Interviewer: An exposed tryptophan stands out at this site on the target, a response regulator receiver protein from Verrucomicrobiota.

The target reads: MTSPLALLLYERLLPGSALGNKLRDQGYRIQHLTDATTLASTAEQEKPLVVFVDLELKNSDAFAAIKSLKDTAWTAHLPILAFSSPRHEKLQADALAAGATLIASDESILTQLSAMLDQAMAVE

The starting 68-residue minibinder reads: MRRIVGAEIVDGERVVIYYDDGSTSEFPVDQLLSILLDPRFKRVFARRARRYAEYRVLYEYGKALLRQ

Co-folded model of the target and the binder:
């Protein structure tokens, strides 16, 4: 029986790899991406239940990727949990403007993962 | 924009959704069943099925498969 998929777009191994391990513990399969330009097409093809986006990507545009998810019919409904250091208030505001479902800090995405998943999946 | 015109289970392995522009969308059956057998994931799918036609098709096919 194939577990449901979570797509994780991140470059930073902390919190990224720890997040992947926690999601596996909660019954997800994980697919890790580092290139934001492939997020929407991968999501359309692989059909995840949830997407996590590291806002601190250095090599591609996290906000364009979030926007592309919202612009694609099959993926527009996916919950998108975006995370960054809380000191990056602009990144977090931009992620919300691009269509992210929830914003988390690096710490809270790990320590409050179950609650955040429940919240993101309950939102509309 | 594109409208669903049909769906079927292919090879017992995939639900294939057909669109009016000739394109298709596919979802693995075993993943669909694992979602519907877990109350957490089933609730998410059911909510999305109310709003989104593709999720509604998958939800109904998955429920039918679980009845056998």
């Amino acid at each position: 029986m194939t577990s449901p998929l979570a797509l994780l777009l991140y470059e930073r191994l902390l919190p990224g790899s720890a997040l992947g391990n926690k999601l596996r513990d909660q019954g997800y399969r994980i697919q890790h991406l580092t290139d934001a330009t492939t997020l929407a097409s991968t999501a359309e093809q692989e059909k995840p239940l949830v997407v996590f986006v590291d806002l601190e990507l250095k090599n591609s545009d996290a906000f364009a990727a979030i926007k592309s998810l919202k612009d694609t019919a099959w993926t527009a409904h996916l919950p998108i949990l975006a995370f960054s250091s809380p000191r990056h208030e602009k990144l977090q505001a931009d992620a919300l403007a691009a269509g992210a479902t929830l914003i988390a800090s690096d710490e809270s995405i790990l320590t409050q993962l179950s609650a955040m998943l429940d919240q993101a999946m309950a939102v509309e | 924009m594109r409208r669903i015109v049909g769906a079927e289970i292919v090879d017992g392995e995939r639900v294939v959704i057909y669109y009016d522009d000739g394109s298709t969308s596919e979802f693995p059956v075993d993943q669909l069943l694992s979602i519907l057998l877990d109350p957490r994931f089933k609730r998410v799918f059911a909510r999305r099925a109310r709003r989104y036609a593709e999720y509604r098709v998958l939800y109904e096919y998955g429920k039918a498969l679980l009845r056998q």

How are swaps in the binder judged?

Designer: Each variant is compared with the baseline, the best design so far. All structures and binding effects here come from computation, not measurement.

Interviewer: Binder Tyr55 rests against target His77. Would glutamate in its place hurt how the binder sticks?

Designer: Yes, it's predicted to hurt. No reliable bound arrangement emerges, perhaps because the ring contact is gone.

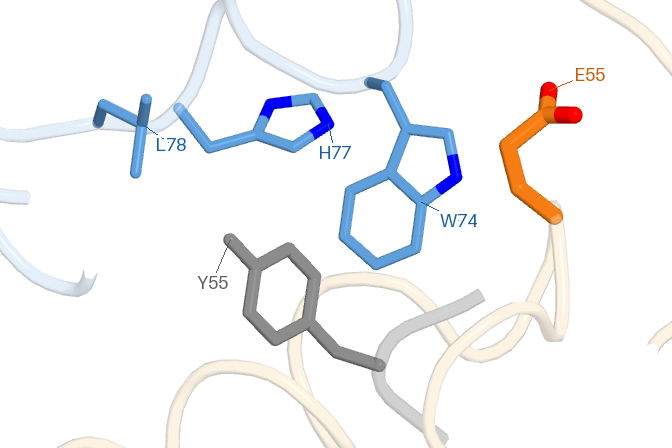
Glutamate (orange) in place of Tyr55 (gray), overlaid on the baseline's pose, with target Trp74, His77 and Leu78 (blue). Only one of the repeated predictions is pictured each time, with dashes for its possible hydrogen bonds; the text goes by what most predictions agree on, which may be fewer bonds.

Interviewer: Binder Ser25, on the third strand, touches target Trp74. Does tryptophan there hurt binding?

Designer: No, it's predicted to help greatly, and it joins the baseline. The ring lies against target Lys47, probably covering its hydrocarbon stem. Binder Tyr55 gains a hydrogen bond to target His77, while binder Arg48 and Leu58 leave target Pro79 and Trp74, respectively.

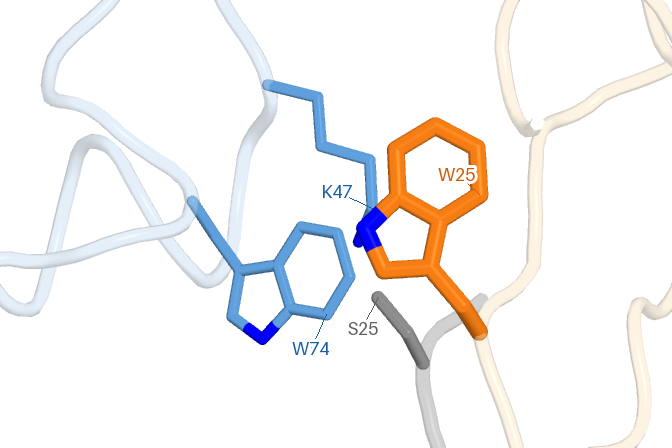
Tryptophan in place of Ser25, with target Lys47 and Trp74.

Interviewer: With that hydrogen bond added to its packing, does glutamate in place of Tyr55 weaken the interaction?

Designer: Yes, the modelled interaction weakens sharply, with no dependable placement. Glutamate apparently cannot replace the tyrosine's ring and hydroxyl.

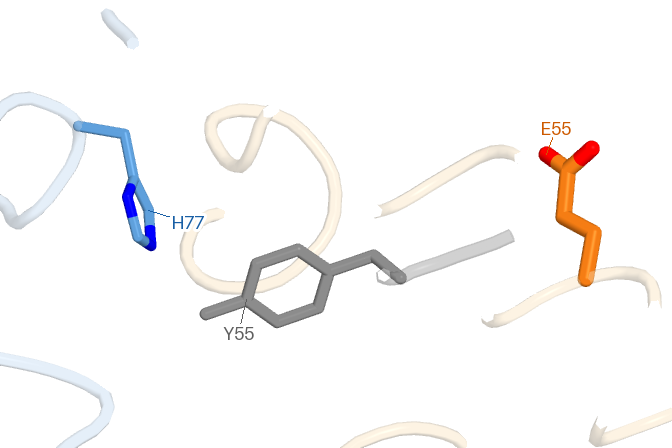
Glutamate in place of Tyr55, overlaid on the baseline's pose, with target His77.

Interviewer: Binder Ala53, in the third helix, has no lasting target contact. How does proline there affect recognition?

Designer: Predicted recognition suffers. Proline makes no lasting contact either, and neighbouring Glu54 loses target Trp74, so its rigid backbone may distort the helix.

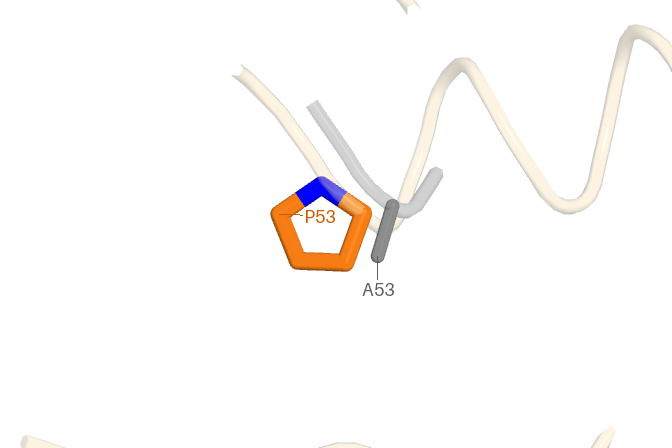
Proline in place of Ala53, with no target residue near enough to draw.

Interviewer: Binder Asp30, in the first helix, touches target Met1 and hydrogen-bonds to Thr2. Would tyrosine there hurt?

Designer: Yes, it's predicted to hurt badly. Tyrosine only grazes those residues, and binder Glu54 loses target Trp74. A short hydrogen-bond acceptor seems to suit the target's amino terminus better.

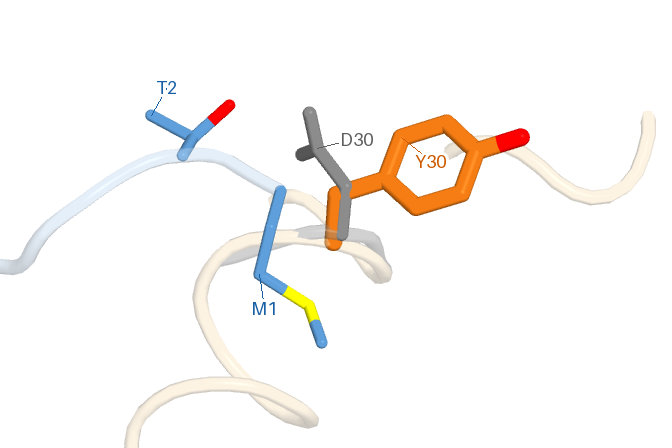
Tyrosine in place of Asp30, with target Met1 and Thr2.

Interviewer: Binder Arg48, in the second helix, hydrogen-bonds to target Leu49's backbone and touches His77. Does valine there hurt binding?

Designer: Yes, computed binding falls steeply, and the binder finds no convincing position. Valine presumably lacks the reach, and its side chain cannot donate that bond.

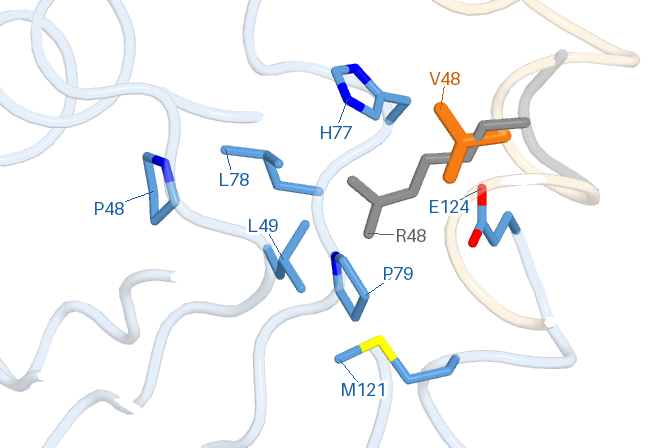
Valine in place of Arg48, overlaid on the baseline's pose, with target Leu49, His77 and Pro79.

Interviewer: Does lysine in place of Arg48, keeping the charge, weaken the interaction?

Designer: Yes, greatly, in the prediction. Lysine bonds to target His77's backbone instead of Leu49's. Binder Ile35 and Tyr52 gain contacts, but Glu54 and Tyr55 lose theirs. Arginine's broad, branched tip seems to matter beyond its charge.

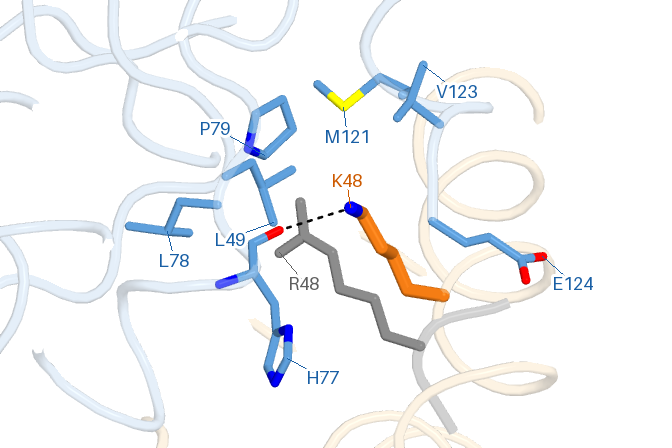
Lysine in place of Arg48, with target Leu49, His77 and Pro79.

Interviewer: Binder Ile35, in the first helix, sits against target Pro4. What does methionine there do to recognition?

Designer: Predicted recognition suffers severely. Methionine reaches target Leu49 as well as Pro4, and binder Val44 replaces Phe45 against that leucine. The longer chain may upset the hydrophobic fit.

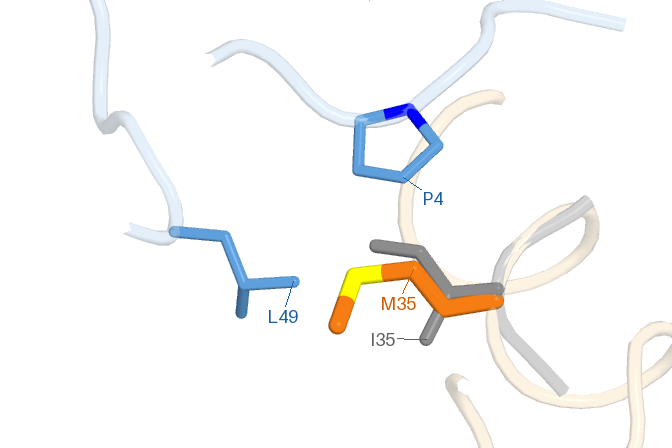
Methionine in place of Ile35, with target Pro4 and Leu49.

Interviewer: Would leucine in place of Arg48, beside target Leu49 and His77, hurt how the binder sticks?

Designer: Yes, it's expected to hurt a lot, and no trustworthy complex emerges. A longer hydrophobic chain than valine's apparently still can't make up for the backbone bond.

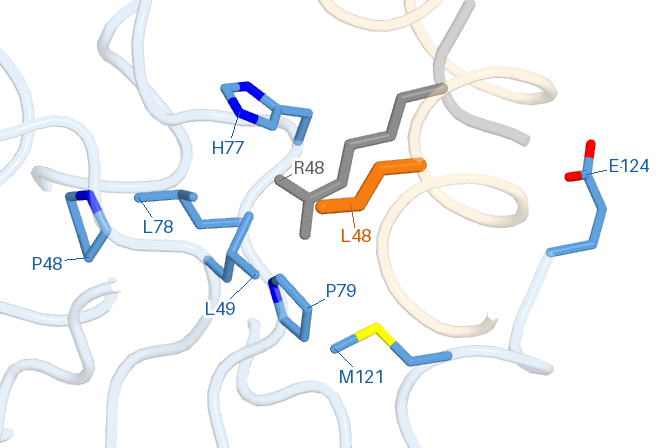
Leucine in place of Arg48, with target Leu49, His77 and Met121.

Interviewer: Does phenylalanine in place of that same arginine hurt binding?

Designer: Yes, predicted binding drops. The ring nestles among target Leu49, His77, Leu78 and Pro79, which may partly offset the missing backbone bond. Binder Arg47 and Tyr52 gain bonds to the target's backbone, while Tyr55 loses its bond to target His77.

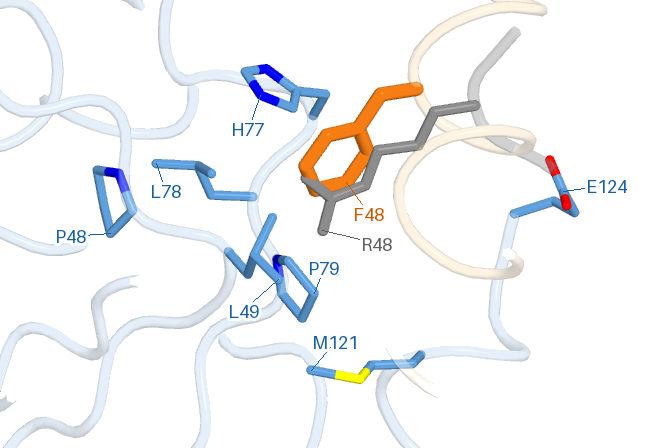
Phenylalanine in place of Arg48, with target Leu49, His77, Leu78 and Pro79.

Interviewer: Binder Trp25 lies against target Lys47. Does glycine there weaken the interaction?

Designer: Yes, the computed interaction is far weaker. Glycine merely brushes target Trp74, and new contacts from binder Ile17 and Gln31 don't compensate. The ring's packing is probably missed, and glycine may also loosen the strand.

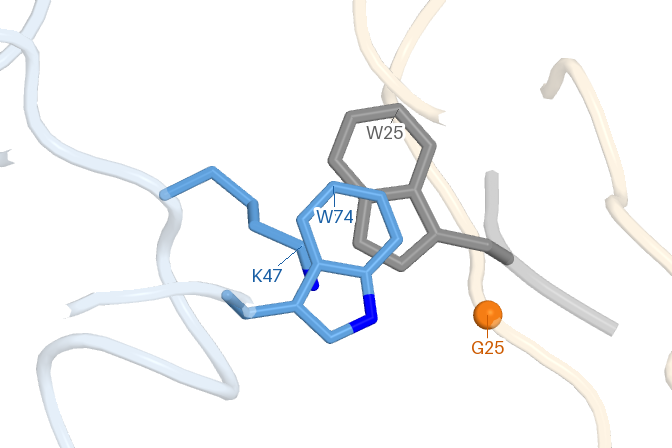
Glycine in place of Trp25, with target Lys47 and Trp74.

Interviewer: Binder Gln31, in the first helix, touches target Thr2 and Pro4 and hydrogen-bonds to Arg29. Could you explain how glutamate there affects recognition?

Designer: Predicted recognition improves greatly, and this swap joins Trp25 in the baseline. The packing stays, and the link to target Arg29 becomes a salt bridge. The likely benefit is complementary charge with almost no change in shape.

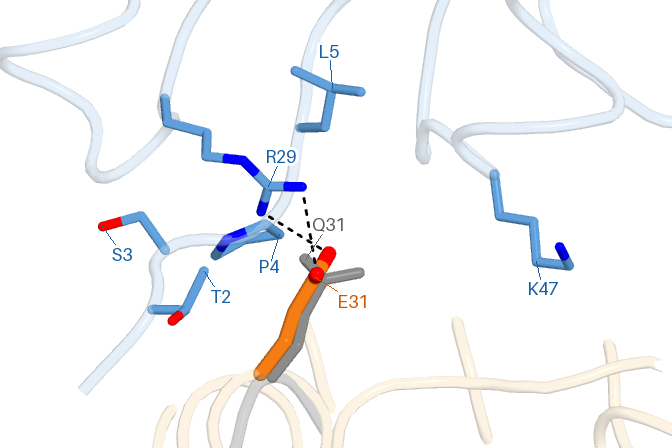
Glutamate in place of Gln31, with target Thr2, Pro4 and Arg29.

Interviewer: Would tryptophan in place of that salt-bridging Glu31 hurt?

Designer: Yes, it's predicted to hurt badly. The ring touches target Thr2, Ser3, Pro4 and Lys47 and bonds to Ser3's backbone. But the salt bridge goes, as does binder Glu26's backbone bond to target Lys47, and those losses probably outweigh the added packing.

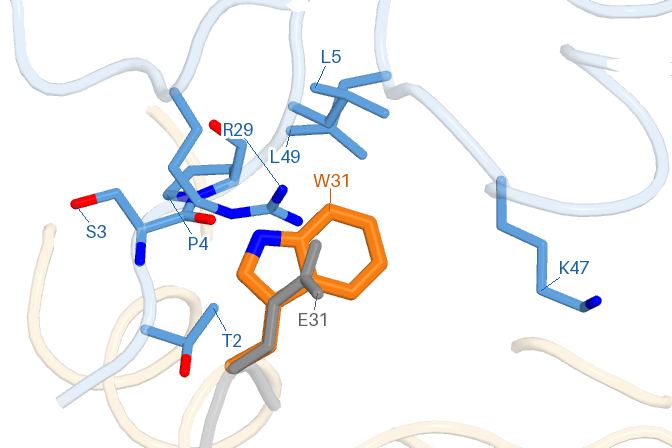
Tryptophan in place of Glu31, with target Ser3, Pro4, Arg29 and Lys47.

Interviewer: Binder Arg48 now leans on target Leu49 and His77 while keeping its backbone bond. Does threonine there hurt binding?

Designer: Yes, modelled binding is much poorer. Threonine keeps only target His77, and seems too short to reach Leu49's backbone. A new salt bridge from binder Arg43 to target Asp118 doesn't rescue it.

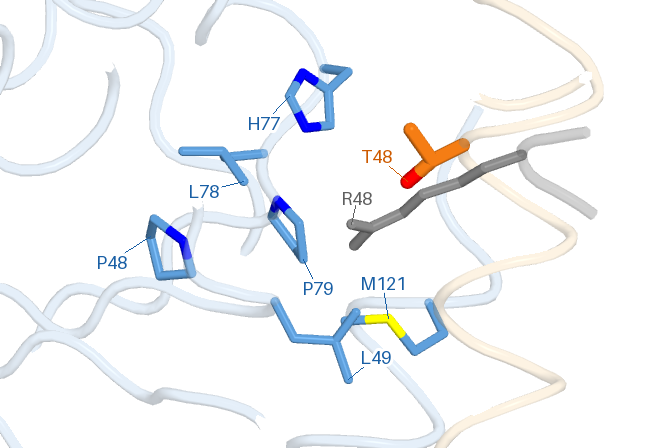
Threonine in place of Arg48, with target Leu49, His77 and Pro79.

Interviewer: Binder Glu26, on the third strand, has a backbone hydrogen bond to target Lys47. Does glutamine there weaken the interaction?

Designer: No, the predicted interaction is essentially unaffected, and the baseline stays. The bond persists, presumably because it doesn't involve the side chain.

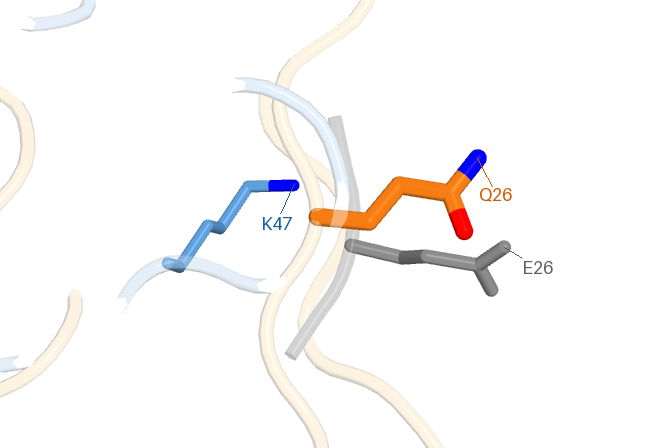
Glutamine in place of Glu26, with target Lys47.

Interviewer: Binder Arg47, in the second helix, bonds to target Met121's backbone and touches Ala122. I wonder what glycine there does to recognition.

Designer: Recognition is expected to suffer. Those contacts vanish, and glycine only skims target Val123. Its flexibility may also destabilise the helix.

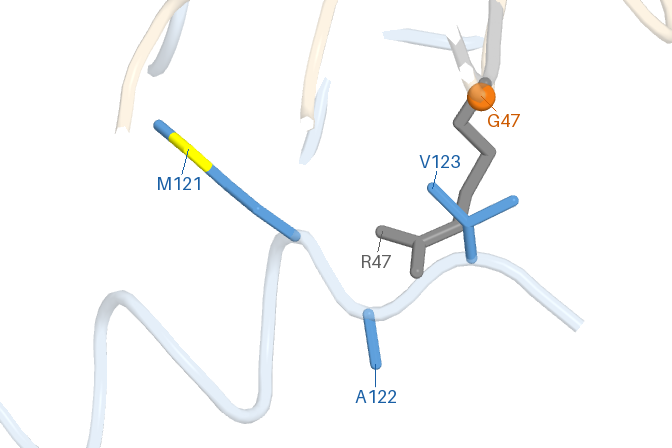
Glycine in place of Arg47, with target Met121, Ala122 and Val123.

Interviewer: Would phenylalanine in place of Glu26, the backbone partner of target Lys47, hurt?

Designer: No, it's predicted to have no real effect, so glutamate stays. The bond survives even with an aromatic side chain, suggesting the backbone does the work here.

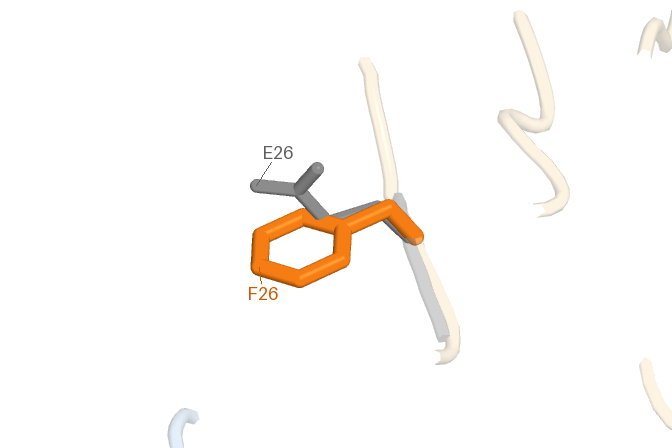
Phenylalanine in place of Glu26, with no target residue near enough to draw.

Interviewer: Which design comes out best overall?

Designer: The one with tryptophan in place of Ser25 and glutamate in place of Gln31. It is predicted to bind far better than the start, with a confidently modelled interface.

It reads: MRRIVGAEIVDGERVVIYYDDGSTWEFPVDELLSILLDPRFKRVFARRARRYAEYRVLYEYGKALLRQ

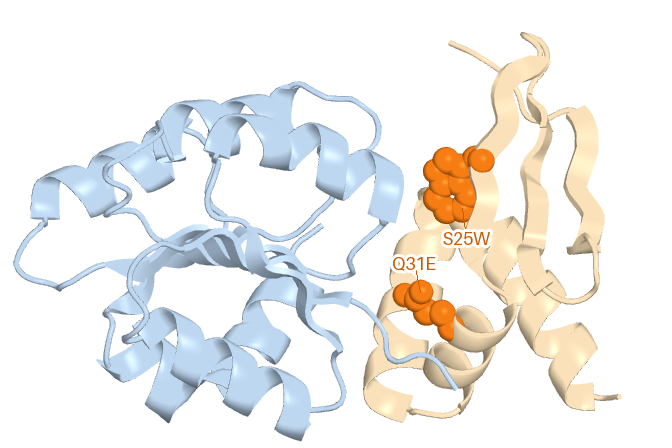
The final complex, with the target pale blue, the binder pale orange, and binder Trp25 and Glu31 as orange spheres.

Interviewer: What does this target want from a binder?

Designer: The predictions favor a large aromatic at binder position 25 against target Lys47, glutamate at 31 facing target Arg29, and aspartate at 30 by the target's amino terminus. They favor arginines at 47 and especially 48 to reach the target's backbone, and tyrosine at 55 on target His77. Binder Ile35, Phe41 and Phe45 cover the hydrophobic patch around target Pro4 and Leu49, though no swap tests those phenylalanines. Binder position 26 tolerates both replacements tried.

They disfavor glycine at 25 or 47, proline at 53, glutamate at 55, methionine at 35, bulky rings at 30 or 31, and every substitute tried for Arg48, even lysine. In these models, extra packing tends not to repay the loss of a well-placed polar bond.